Scientist: The target is arsenate reductase from Tetrasphaera, possibly a single domain of it: MSETTILHNPRCSTSRAALEKADALGSDVAIRDYLKEPLTEQELRHLVAILQDPVEDLVRRDPHFLELGLDVEHVDDAESVIATLLAHPKLLQRPILIRDGVAIIGRPKERVAAFLKGDVHAE

The starting antibody Fv, numbered sequentially along each chain, is: VH: QVQLVQSGAEVKKPGASVKVSCKGSGYTFTDYFMHWVRQAPGQRLEWIGEINPRNLYIYYNQKFKGRVTLTVDISASTAYMELSSLRSEDTAVYYCARAVPPLDGPRDMGVWGQGTLVTVSS VL: DVVMTQSPLSLPVTPGEPASISCRSSQSLKYIFGKKLFNWYLQKPGQSPQLLIYGISNRASGVPDRFSGSGSGTDFTLKISRVEAEDVGVYYCMQGFRDPPTFGQGTKVEIK

The two are predicted to dock like this:
């Protein structure tokens, strides 16, 4: 019963592509709309603990990030990433795929298919 | 085939430090969390902290308030726990424990070392 | 910290009979990303702990099917359908949902 949780933003084309791939593969998924239901501190800490990618990649460094006055060098470790995403859920990089105590950022799209097929170290 | 082999017993005086090693074999060291758990004589298990060797995420039980340091040497497939400012109540068996393949997460401790007795006495 | 309270603390059993151990958490243990972070461990005399049950009800590799776990919210149970002599030792529940992970006091199972 290895259900994959997808942290999803319906307005993001890459996030929608992950759901389309899961459906095409018949994968068992649970969808978390993280803007409607923001991640808790415990969920963010768990995510950071199990993420295969560098922790700083969880934070989008887009124009919104810059408008908030955030310093790239100041958001580069687990605690600063957690604090930033608690305060600003919109900065969460997406999609995030979580299964069996492993998490990846679903970018580029090819990582999603490999992860859903059971490759916990999708490269 | 998977094994965790810990360093030998230690006797320390109050105020000293101890560094316990845990060598993993038979698996890819960076694929699994390593935990440290202790057990004082006749007492329950007490979780000390965890380290993910892949991304170096570390979390400590706040009870140890900056006295504990977890490190890894990936090339040697070895984890270390250092506990400083030792007190008599730190007398315990210290275990390393590896997470098992991802079932419910990195805290399903399915492989345990043999334990290292640390005795703190004046 | 979440306090895990086990009952009974001592459980003398007759081989072949069922046994049941309760564990109550001081806070409701909720799923995190669909995962239940509640485990049972057995520490046999003179040995390191071993994982018996993960995710409330899933047997770890090599654990006999006479062991089963159940529960939700704050109340969890480990059952042994037919106790065998090799089952003696101290059983610990553990929650991993809230930081830090915490263990129960232990339940010592021994043969009458």
């Amino acid at each position: 019963m290895s259900e994959t949780t997808i942290l999803h933003n319906p307005r993001c084309s890459t996030s929608r592509a992950a759901l389309e791939k899961a459906d095409a593969l018949g994968s068992d998924v649970a969808i978390r709309d993280y803007l409607k239901e923001p991640l808790t501190e415990q969920e963010l800490r768990h995510l950071v603990a199990i993420l295969q990618d560098p922790v700083e990649d969880l934070v989008r460094r887009d124009p919104h990030f810059l408008e908030l006055g955030l310093d790239v060098e100041h958001v580069d470790d687990a605690e600063s990433v957690i604090a930033t995403l608690l305060a600003h859920p919109k900065l969460l990089q997406r999609p995030i795929l979580i299964r069996d105590g492993v998490a990846i950022i679903g970018r580029p799209k090819e990582r999603v298919a490999a992860f859903l097929k059971g490759d916990v170290h999708a490269e | 085939q998977v094994q965790l082999v810990q360093s030998g017993a230690e006797v320390k005086k109050p105020g000293a430090s101890v560094k316990v090693s845990c060598k993993g074999s038979g698996y890819t060291f960076t694929d699994y969390f390593m935990h440290w758990v202790r057990q004082a004589p006749g007492q329950r298990l007490e979780w000390i902290g965890e380290i993910n060797p892949r991304n170096l995420y570390i979390y400590y039980n706040q009870k140890f308030k900056g006295r504990v340091t977890l490190t890894v040497d990936i090339s040697a497939s070895t984890a270390y726990m250092e506990l400083s400012s030792l007190r008599s109540e730190d007398t315990a068996v210290y275990y390393c424990a590896r997470a098992v393949p991802p079932l419910d997460g990195p805290r399903d401790m399915g492989v345990w070392g043999q334990g290292t007795l640390v005795t703190v006495s004046s | 910290d979440v306090v895990m309270t086990q009952s009974p603390l001592s459980l003398p059993v007759t081989p072949g009979e069922p046994a049941s151990i309760s564990c109550r958490s001081s806070q409701s243990l909720k799923y995190i990303f669909g995962k239940k972070l509640f485990n049972w461990y057995l520490q046999k005399p003179g040995q390191s702990p071993q994982l018996l049950i993960y995710g409330i009800s899933n047997r770890a590799s090599g654990v006999p099917d006479r062991f089963s776990g159940s529960g939700s919210g704050t109340d969890f149970t480990l059952k042994i359908s037919r106790v065998e002599a090799e089952d003696v030792g101290v059983y610990y529940c553990m929650q991993g949902f809230r930081d830090p992970p915490t263990f129960g006091q232990g339940t010592k199972v021994e043969i009458k």

Colleague: All effects on binding are estimated from modeled structures, and none has been tested experimentally.

Scientist: With H: and L: marking the heavy and light chains, and target residues unprefixed, the first round is L:F33Y. What does it do?

Colleague: L:F33, in CDR-L1, nestles against L7, L39, E43, H46 and I98. The mutation is predicted to be severely damaging, so the starting design remains the template. The variant has no reliable bound pose. Burying a hydroxyl in this partly hydrophobic pocket is probably costly.

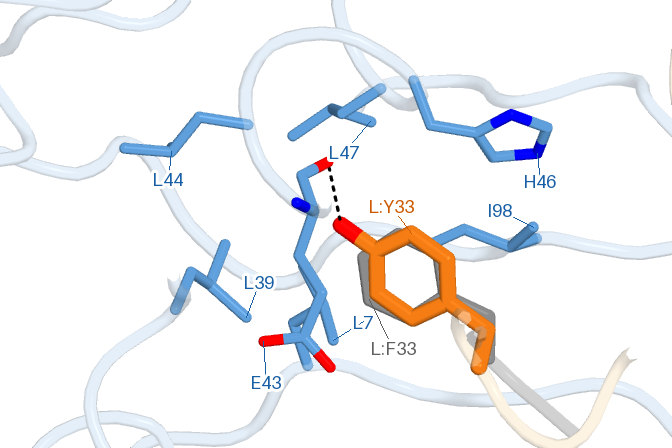
L:F33Y, with the old side chain gray, the new one orange and target residues blue, including L7, L39, H46 and I98. In every panel, a dashed line is a polar contact in that particular model; only those that persist from model to model count as bonds in the text.

Scientist: What about H:R54S/H:Y59D?

Colleague: Both lie in CDR-H2, where H:R54 grazes Q52 and H121, and H:Y59 rests against R45. The pair is expected to reduce affinity sharply and is dropped. No convincing pose emerges. Aspartate could complement the charge of R45 but may be a poor substitute for a broad ring, though neither mutation can be blamed individually.

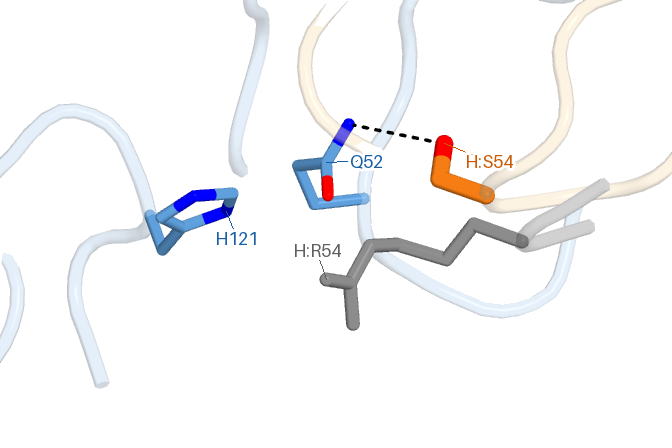
H:R54S beside target Q52 and H121.

Scientist: And H:L103G/H:G105M, in CDR-H3?

Colleague: H:L103 only brushes D100, as H:G105 does G101. Together the mutations are expected to enhance affinity greatly, and this variant becomes the template. The H:G103 backbone hydrogen-bonds to D100, H:M105 lies against H46, and the L:F33 backbone gains a hydrogen bond to E43. Glycine may let the loop settle while methionine fills space beside the histidine, but their contributions cannot be separated.

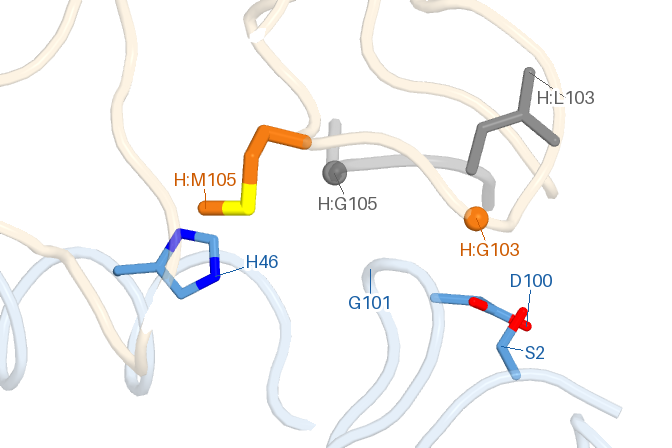
H:L103G/H:G105M with target H46, D100 and G101.

Scientist: How does H:M105Y/L:F97Y compare?

Colleague: H:M105 has that contact with H46, and L:F97, in CDR-L3, leans on Q42. This combination is predicted to be damaging, so the template stands. L:Y97 still meets Q42, but H:Y105 finds no lasting contact. A rigid ring may fail to fit where flexible methionine does.

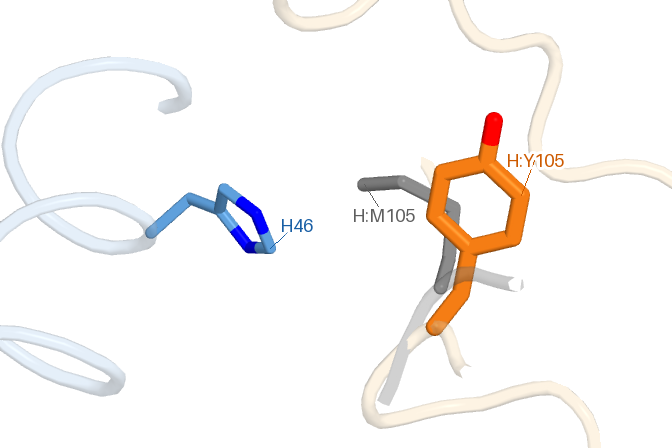
H:M105Y near target H46.

Scientist: What happens with L:F97Y alone?

Colleague: Replacing just this phenylalanine against Q42 is predicted to be tolerated, with no clear gain, so it is not carried forward. Tyrosine keeps the packing and adds a hydrogen bond to Q42, which perhaps only replaces one with water. This points to H:M105Y as the likely source of the previous round's loss.

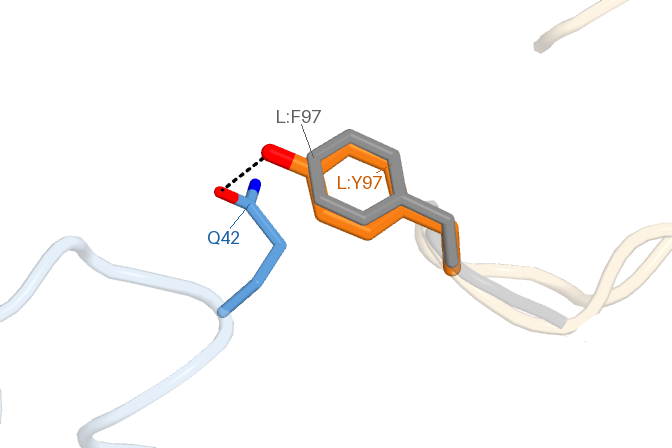
L:F97Y beside target Q42.

Scientist: What does H:N52W do?

Colleague: H:N52, in CDR-H2, hydrogen-bonds to the backbone of A49. Tryptophan is expected to reduce affinity substantially, and asparagine stays. The variant cannot be placed with confidence. A small polar side chain seems to suit this close approach to the target's main chain.

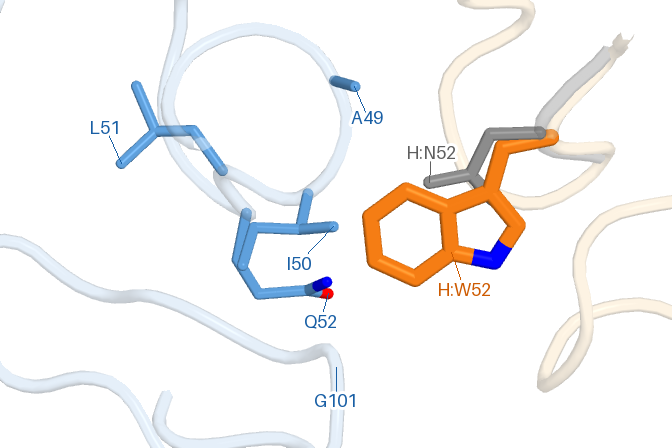
H:N52W laid onto the earlier design's pose, with target A49, I50, L51 and Q52.

Scientist: How does L:F33M fare?

Colleague: In the template, L:F33 contacts L7, L39, E43, H46 and I98, and its backbone bonds to E43. Methionine is predicted to be highly damaging and is set aside. It retains packing with L39, E43 and I98 but loses L7, H46 and the hydrogen bond, while L:I32 loses contact with Q42. Taken with the tyrosine result, this suggests the pocket needs both phenylalanine's shape and its nonpolar edge.

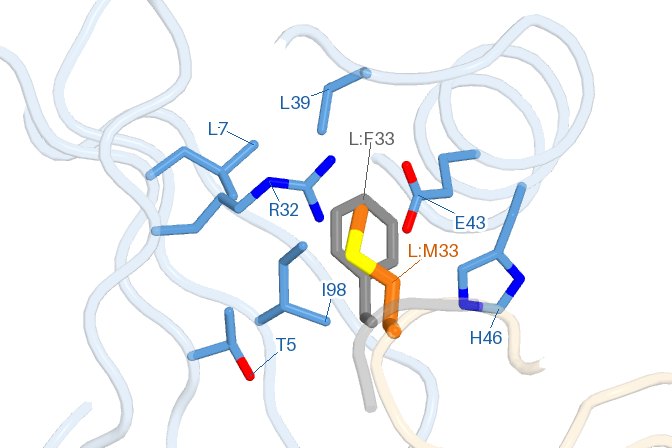
L:F33M among target L7, L39, E43, H46 and I98.

Scientist: What about H:D104P?

Colleague: H:D104, in CDR-H3, makes only glancing contact with D100 and G101. Proline is expected to reduce affinity, leaving the template unchanged. Its own contacts are equally faint. Elsewhere, H:N55 gains a hydrogen bond to the V48 backbone, but L:I32 loses its packing with E43 and L:F33 its backbone bond to that residue. Stiffening the loop may shift how the whole antibody sits.

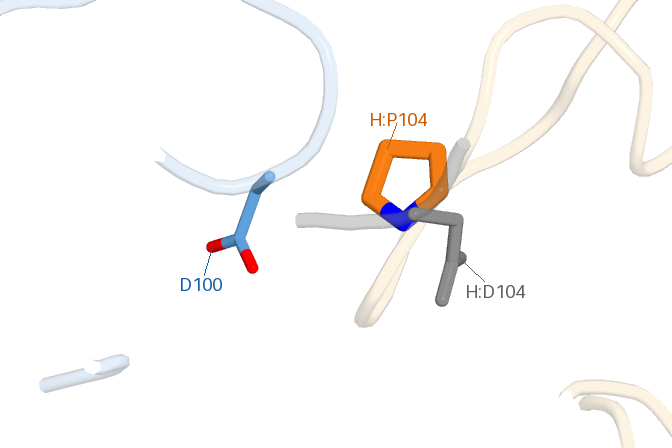
H:D104P near target D100, with the old binder laid onto the new pose.

Scientist: And H:R54Y?

Colleague: In this template, H:R54 lies against Q52 and hydrogen-bonds to H121. Tyrosine is predicted to be tolerated but brings no advantage, so arginine is kept. The Q52 contact survives and the H121 bond disappears, suggesting that this bond contributes little.

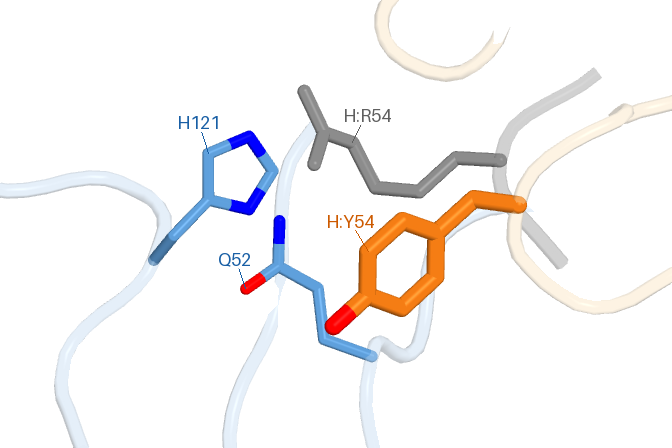
H:R54Y with target Q52 and H121.

Scientist: What happens one position along, with H:N55Y?

Colleague: H:N55 hydrogen-bonds to the backbone at A49 and L51. The mutation is predicted to be very damaging and is not adopted. There is no dependable pose to inspect, but a bulky ring probably cannot reproduce the short amide's bonding geometry.

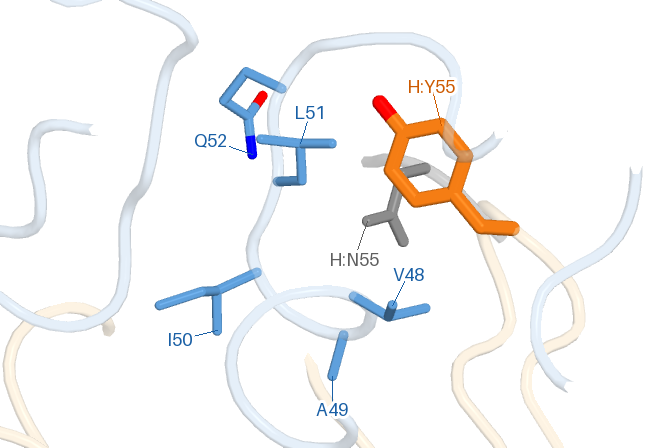
H:N55Y alongside target V48, A49, I50, L51 and Q52.

Scientist: How does H:N52V compare with the template?

Colleague: It replaces the other asparagine bonded to the A49 backbone. Valine is expected to reduce affinity steeply, so the template holds. It scarcely reaches A49, although H:G103 gains a backbone-to-backbone hydrogen bond with D100. Since valine and tryptophan both fare poorly, the amide's hydrogen bonding probably matters beyond size alone.

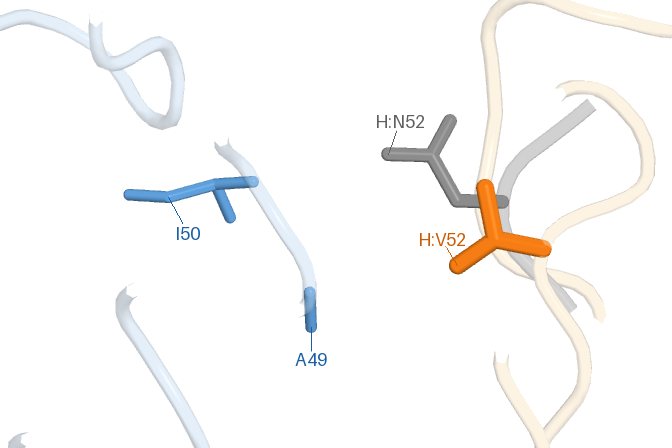
H:N52V next to target A49 and I50.

Scientist: What does L:R98H do?

Colleague: L:R98, in CDR-L3, just skims Q42. Histidine is predicted to be advantageous and enters the template. It touches Q42 just as lightly, so the contacts do not explain the gain.

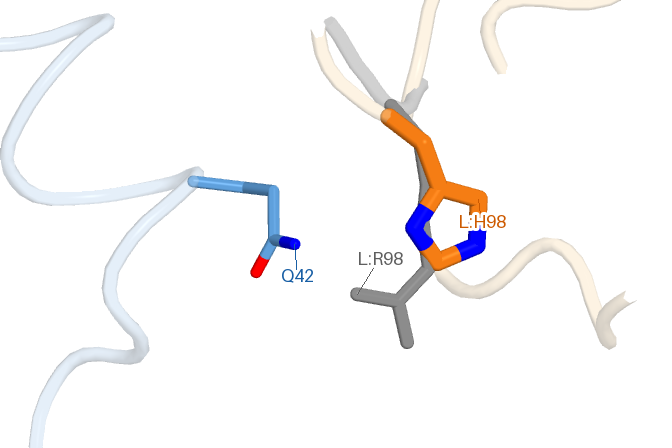
L:R98H near target Q42.

Scientist: And L:Y31E?

Colleague: L:Y31, in CDR-L1, has marginal contact with E43. The mutation is expected to enhance affinity and is carried forward. Glutamate also hardly touches E43. The contacts offer no reason for the improvement, and charge alone would argue against putting an acid near another.

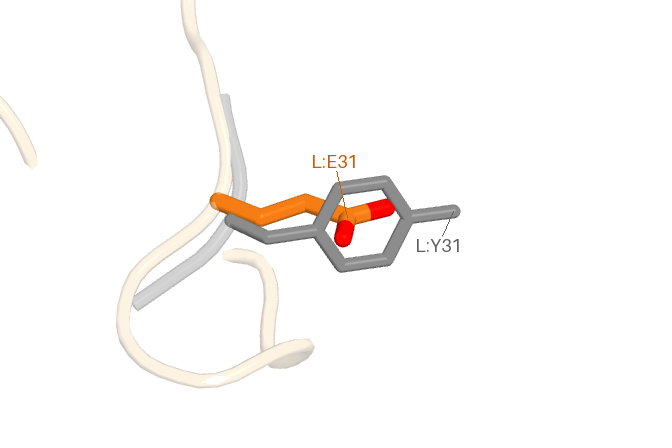
L:Y31E, with no target residue close enough to be drawn.

Scientist: What about L:K35Q?

Colleague: L:K35, also in CDR-L1, has no persistent contact with the target. Glutamine is predicted to be strongly damaging, so lysine stays. The new side chain likewise makes no stable contact. Packing appears between H:Y57 and A78, H:P106 and I50, and L:F33 and T5, while H:P102 leaves D100 and L:F33 loses its backbone bond to E43. Lysine might act indirectly, through loop shape or attraction to an acidic surface, but that is speculation.

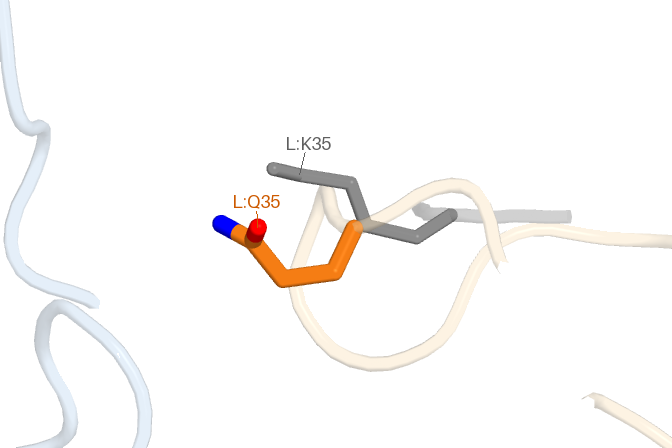
L:K35Q, with no target residue near enough to show.

Scientist: Which design ranks highest overall?

Colleague: It carries H:L103G/H:G105M/L:Y31E/L:R98H, a combination expected to enhance affinity greatly over the start, with a confidently modeled interface: VH: QVQLVQSGAEVKKPGASVKVSCKGSGYTFTDYFMHWVRQAPGQRLEWIGEINPRNLYIYYNQKFKGRVTLTVDISASTAYMELSSLRSEDTAVYYCARAVPPGDMPRDMGVWGQGTLVTVSS VL: DVVMTQSPLSLPVTPGEPASISCRSSQSLKEIFGKKLFNWYLQKPGQSPQLLIYGISNRASGVPDRFSGSGSGTDFTLKISRVEAEDVGVYYCMQGFHDPPTFGQGTKVEIK

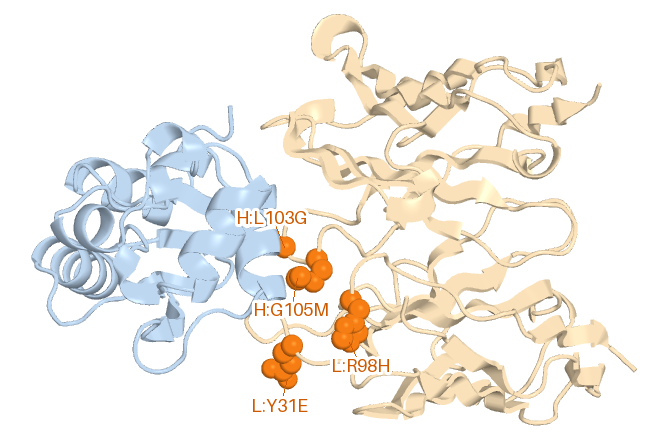
The whole final complex, with the target pale blue, the binder pale orange and side chains that differ from the start as orange spheres.

Scientist: What does this target want from a binder?

Colleague: The predictions favor a grip along the target's helical stretch from Q42 to I50. Toward one end, they call for phenylalanine at L:33, in the pocket of L7, L39, E43, H46 and I98, with L:I32 packed alongside. At the other, they favor the short amides of H:N52 and H:N55 bonding to the backbone around A49 and L51, with the rings of H:F33 and H:Y57 covering nearby nonpolar residues.

In between, the best model holds R45 with the H:Y59 ring and a salt bridge from L:D99, while H:M105 and H:P106 cover H46. Glycine at H:103 and methionine at H:105 are favored as a pair. At the rim, H:54 and L:97 accept tyrosine, and L:E31 and L:H98 are preferred for reasons the contacts leave open.

The predictions argue against replacing either asparagine, putting tyrosine or methionine at L:33, or combining H:R54S/H:Y59D. They also disfavor proline at H:104, probably tyrosine at H:105, and glutamine in place of L:K35, even though that lysine has no regular partner on the target.